A minibinder for a Bacillus OsmC family protein

The target is an OsmC family protein from Bacillus: MTTIQKTNGEFGIFHEAGMQAKGSFTPNSDGLSPIELLEASLGMCITISLQKMFERDGIEVQEDEFSVSVSAAKALVRSVPS

The starting binder is: MTEEEAADLYKAQKPVFEKHMKKSGKKNYNLVVTREFVEEFLEKLEKVAEKYPDSEEIQAYVSHVKSLGEAFLS

All structures and changes in affinity described here are computed predictions, and none has been tested by experiment.

The first mutant combines E3Q and F17Q in the binder's first helix, and predicted affinity decreases. Position 3 only grazes target R56 either way. F17 lies against target I46, S49, L50 and M53, whereas glutamine keeps only L50 and M53. A polar amide probably suits this greasy patch poorly, though the two mutations are not separated. The starting design remains the incumbent.

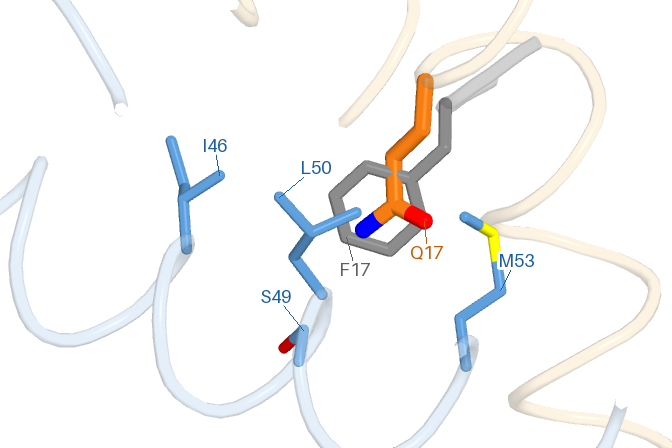
F17Q, with the old side chain in gray, the new one in orange, and target I46, S49, L50 and M53 in blue. The close-ups each come from a single predicted structure, whose polar contacts are dashed; a bond that most other predictions lack is treated as absent in the text.

With K27R, in the binder's second strand, predicted affinity is essentially unchanged. Arginine rests against target E65, which lysine only brushes, but the charge is the same and the closer contact brings no evident benefit.

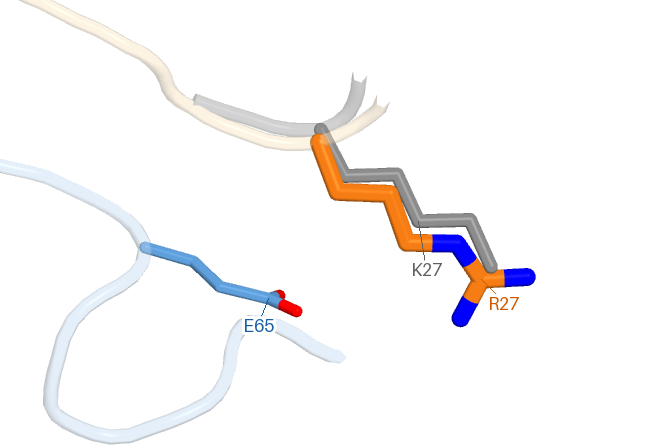
K27R beside target E65.

Pairing F41W in the second helix with F72G in the third sharply decreases predicted affinity. In the incumbent, F41 skims target I46, and F72 covers target L42 and V70. The mutant cannot be placed reliably on the target, so its contacts are unknown. Either tryptophan's bulk or the loss of the ring at 72 could be responsible.

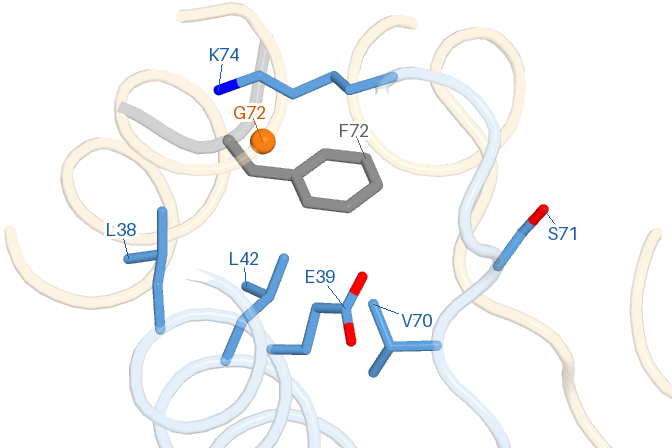
F72G laid onto the incumbent's pose, with target L38, E39, L42, V70, S71 and K74.

L31I with F41Q also brings a large decrease in predicted affinity. Binder L31 pairs its backbone with target S67 and S69 and sets its side chain against V68, while F41 has little target contact. No dependable complex emerges to show which mutation does the harm.

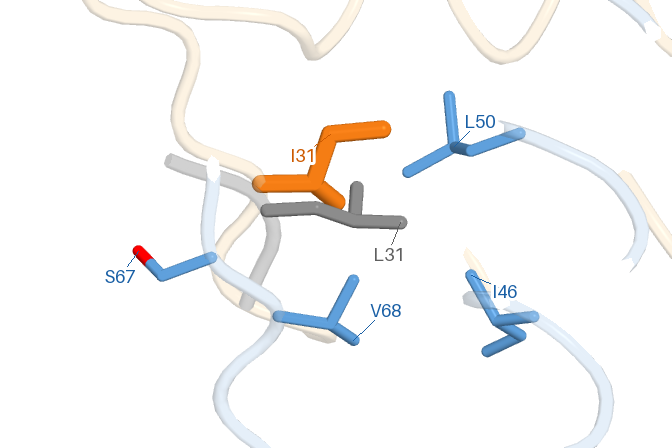
L31I with target I46, L50, S67 and V68.

When L31I comes with A7H instead, predicted affinity holds steady. Isoleucine preserves the strand pairing and leans on target L50 in place of V68, and histidine, like alanine, hardly reaches target R56. This tolerance points to F41Q as the likelier culprit in the previous mutant, perhaps because F41 supports the binder's own fold.

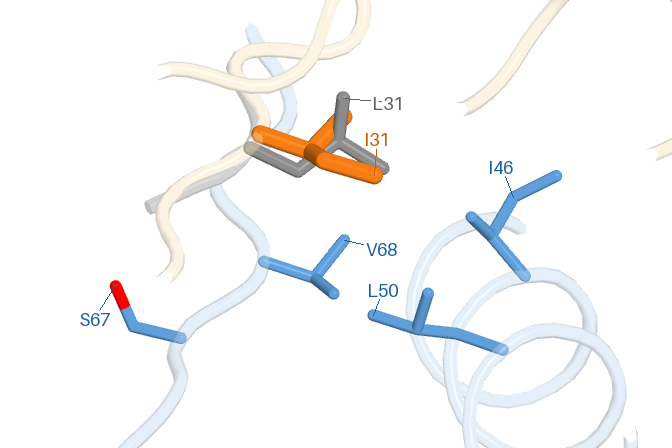
L31I among target I46, L50, S67 and V68.

The E46S and L68A mutant has decreased predicted affinity. Binder position 46 makes no lasting target contact in either form. In the third helix, L68 touches target S41 and L42, but alanine reaches only L42. The smaller nonpolar surface may explain the loss, despite new contacts from binder Q13 to target S49 and binder V65 to target C45.

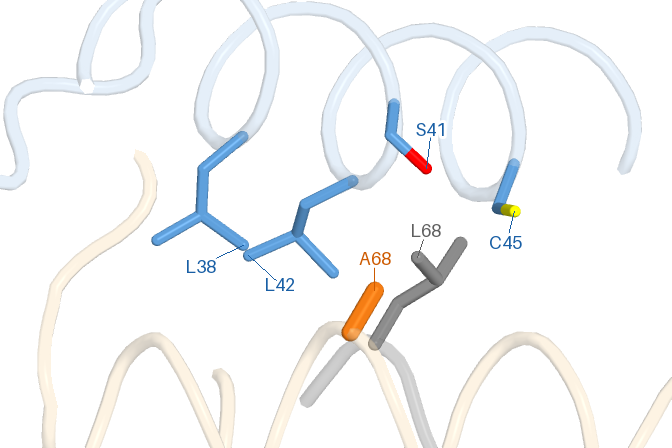
L68A facing target L38, S41, L42 and C45.

Y29F leaves predicted affinity about where it was. Phenylalanine keeps the backbone hydrogen bonds to target E65 and S67 and extends the ring's contacts from F54 and V61 to I59 and F66 as well. The tyrosine hydroxyl appears dispensable.

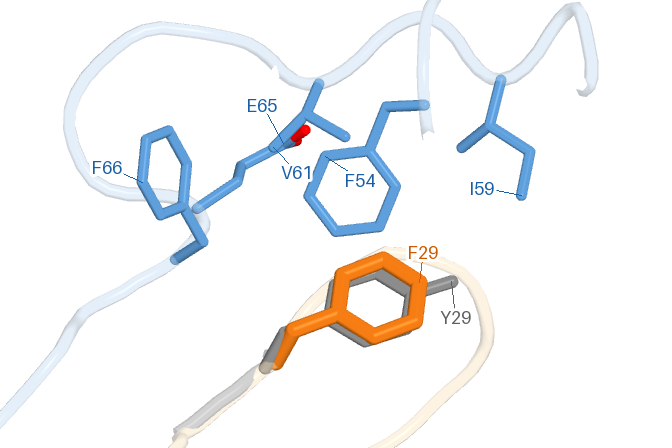
Y29F with target F54, I59, V61, E65 and F66.

For L31N with F37R, predicted affinity decreases steeply. The incumbent's L31 and F37 meet target V68 and I46, respectively, but the mutant has no trustworthy binding pose. Placing an amide and a charge against these nonpolar residues is plausibly costly, although their separate effects are unknown.

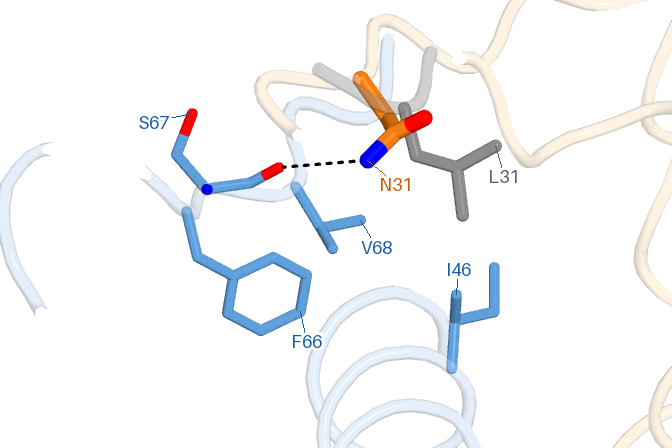
L31N with target I46, F66, S67 and V68.

Y10M, in the first helix, makes no appreciable difference to predicted affinity. Tyrosine lies along target M53, R56 and D57 and hydrogen-bonds to D57, while methionine settles against K52, M53 and R56. That hydrogen bond seems unnecessary when another sizable side chain covers the surface.

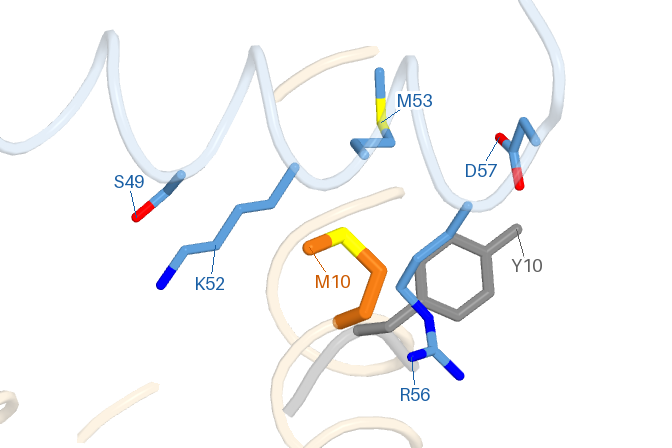
Y10M alongside target S49, K52, M53, R56 and D57.

Together, R35E and F41M in the second helix decrease predicted affinity. Glutamate might be expected to suit target K74 better than arginine does, yet it only brushes S71, A73 and K74 and forms no salt bridge. Methionine gives up the light touch of F41 on target I46. These marginal contacts do not explain the result.

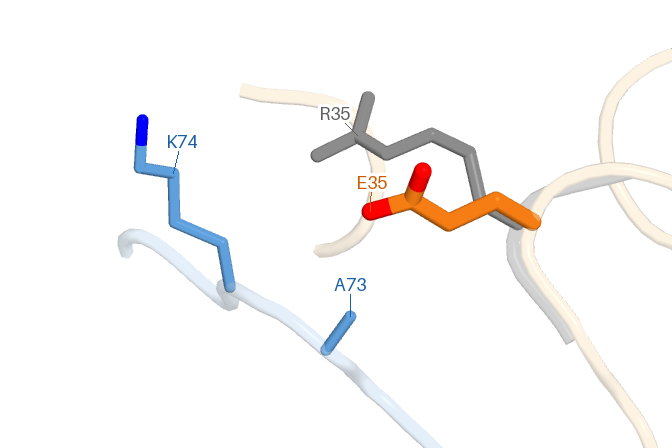
R35E near target A73 and K74.

With A7E and N28P, predicted affinity increases. Glutamate forms a salt bridge with target R56, which alanine scarcely reaches. Proline turns a glancing contact with target E65 into close packing and may also stiffen the binder's backbone. Either could supply the gain, and both are carried forward in the new incumbent.

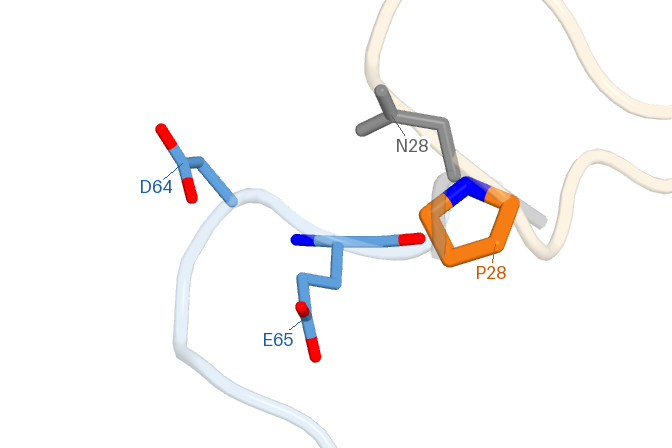
N28P beside target D64 and E65.

Y29R increases predicted affinity further and joins the incumbent. The ring's contacts with target F54, I59, V61 and F66 give way to a salt bridge with E65, while backbone pairing with S67 persists. Binder K27 also gains a salt bridge to E65, and binder M21 now meets F54 and F66. The benefit may come from pairing charges while other residues cover the nonpolar patch.

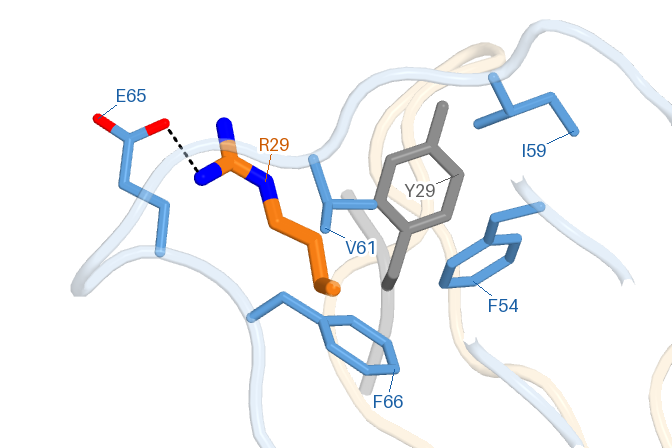
Y29R with target F54, I59, V61, E65 and F66.

Combining Y10F and F41S greatly decreases predicted affinity, and the model finds no reliable arrangement of the two proteins. Phenylalanine cannot make tyrosine's hydrogen bond to target D57, but Y10M lost that bond without penalty. Suspicion therefore falls on placing a small polar residue at binder position 41.

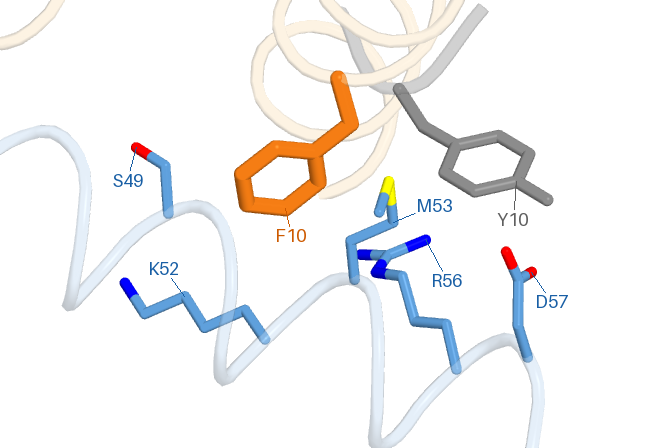
Y10F alongside target S49, K52, M53, R56 and D57.

K14I alone causes a large decrease in predicted affinity. From the first helix, lysine lies against target M53 and forms a salt bridge with D57. The mutant's placement is uncertain, but isoleucine cannot pair with aspartate, which suggests that charge and reach matter here.

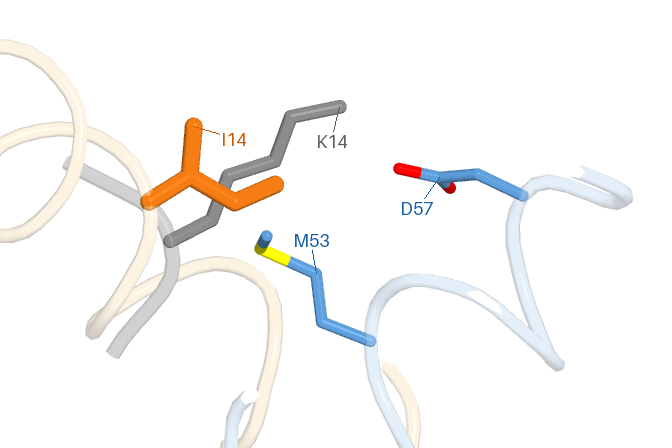
K14I with target M53 and D57.

After V32N, in the second strand, predicted affinity stays about level. Both side chains merely graze target S69, and the incumbent keeps its valine.

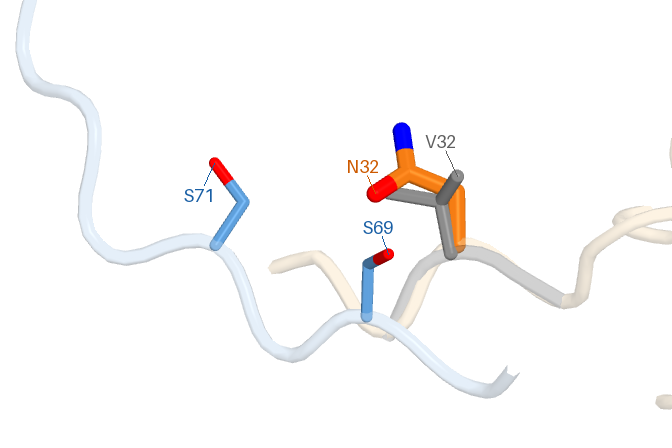
V32N near target S69 and S71.

The neighboring mutations R29G and N30E decrease predicted affinity. Glycine retains backbone pairing with target S67, but the salt bridges from binder positions 27 and 29 to target E65 disappear. Glutamate loses the hydrogen bonds that N30 makes to target S67 and S69 and brings a like charge near E65. Both mutations may contribute.

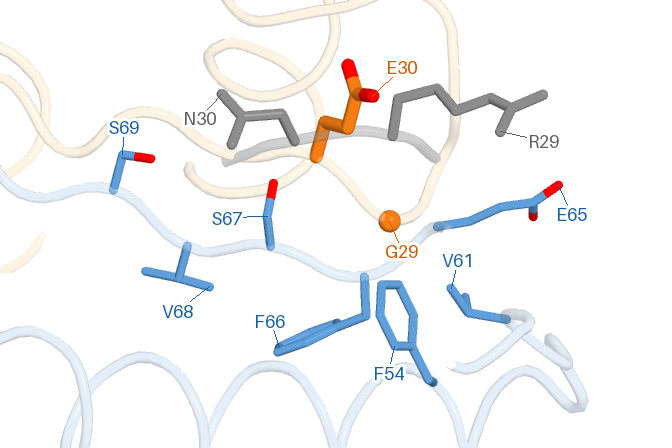
R29G and N30E with target F54, V61, E65, F66, S67, V68 and S69.

Q13N shortens a first-helix side chain by one methylene, and predicted affinity decreases sharply. Both amides only skim target S49, so the local contacts offer no explanation. Farther away, binder P28 loses its packing against target F54, I59 and V61, possibly reflecting a wider shift.

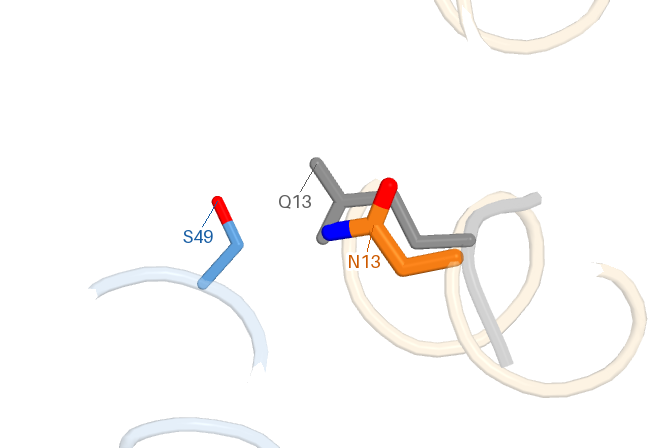
Q13N beside target S49.

V32N together with V65Y increases predicted affinity, and the mutant becomes the incumbent. N32 again hardly meets target S69. In the third helix, V65 has no stable target contact, whereas tyrosine reaches target L42, C45 and I46 and hydrogen-bonds to S49 and the backbone of C45 and I46. Binder F41 closes onto I46 as binder F17 and V33 leave it. Because V32N alone was neutral, the tyrosine probably accounts for the gain.

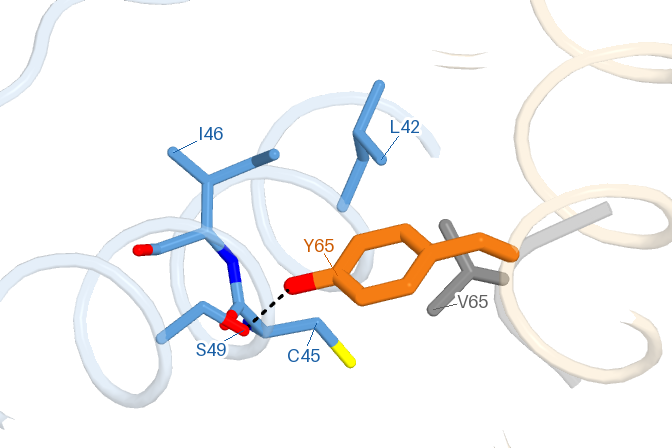
V65Y with target L42, C45, I46 and S49.

This incumbent is the best design overall, with a confidently modeled interface and a predicted affinity far above that of the start. It carries A7E, N28P, Y29R, V32N and V65Y: MTEEEAEDLYKAQKPVFEKHMKKSGKKPRNLNVTREFVEEFLEKLEKVAEKYPDSEEIQAYVSHYKSLGEAFLS

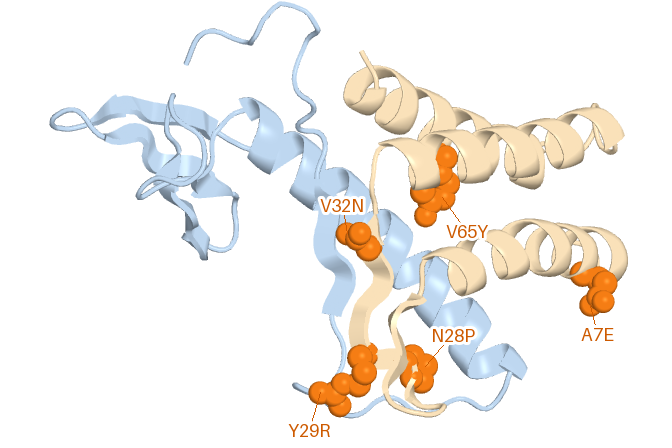
The final complex, with the target in pale blue, the binder in pale orange and the side chains that differ from the start as orange spheres.

The predictions favor a binder that pairs a strand with target S67, S69 and S71 through the backbone of positions 29, 31 and 33, with binder N30 adding hydrogen bonds. Beside this strand, they favor nonpolar cover. Binder F17, M21 and P28 span the surface from target L50 and M53 to F54, I59, V61 and F66, while binder F37, F41, L68 and F72 gather around target L42, I46 and V70. Tyrosine at binder position 65 appears to suit that second patch by supplying both a ring and a hydroxyl. Complementary charges complete the modeled interface: binder E7 against target R56, K14 against D57, and K27 and R29 against E65.

The models tolerate methionine at binder position 10, arginine at 27, isoleucine at 31 and asparagine at 32. They most directly disfavor replacing K14 with isoleucine or shortening Q13. Paired mutations also argue, less conclusively, against polar residues at 17, 31 and 37, small ones at 68 and 72, and glycine at 29 with an acid at 30. Phenylalanine is best kept at 41, since every mutant that replaces it has lower predicted affinity.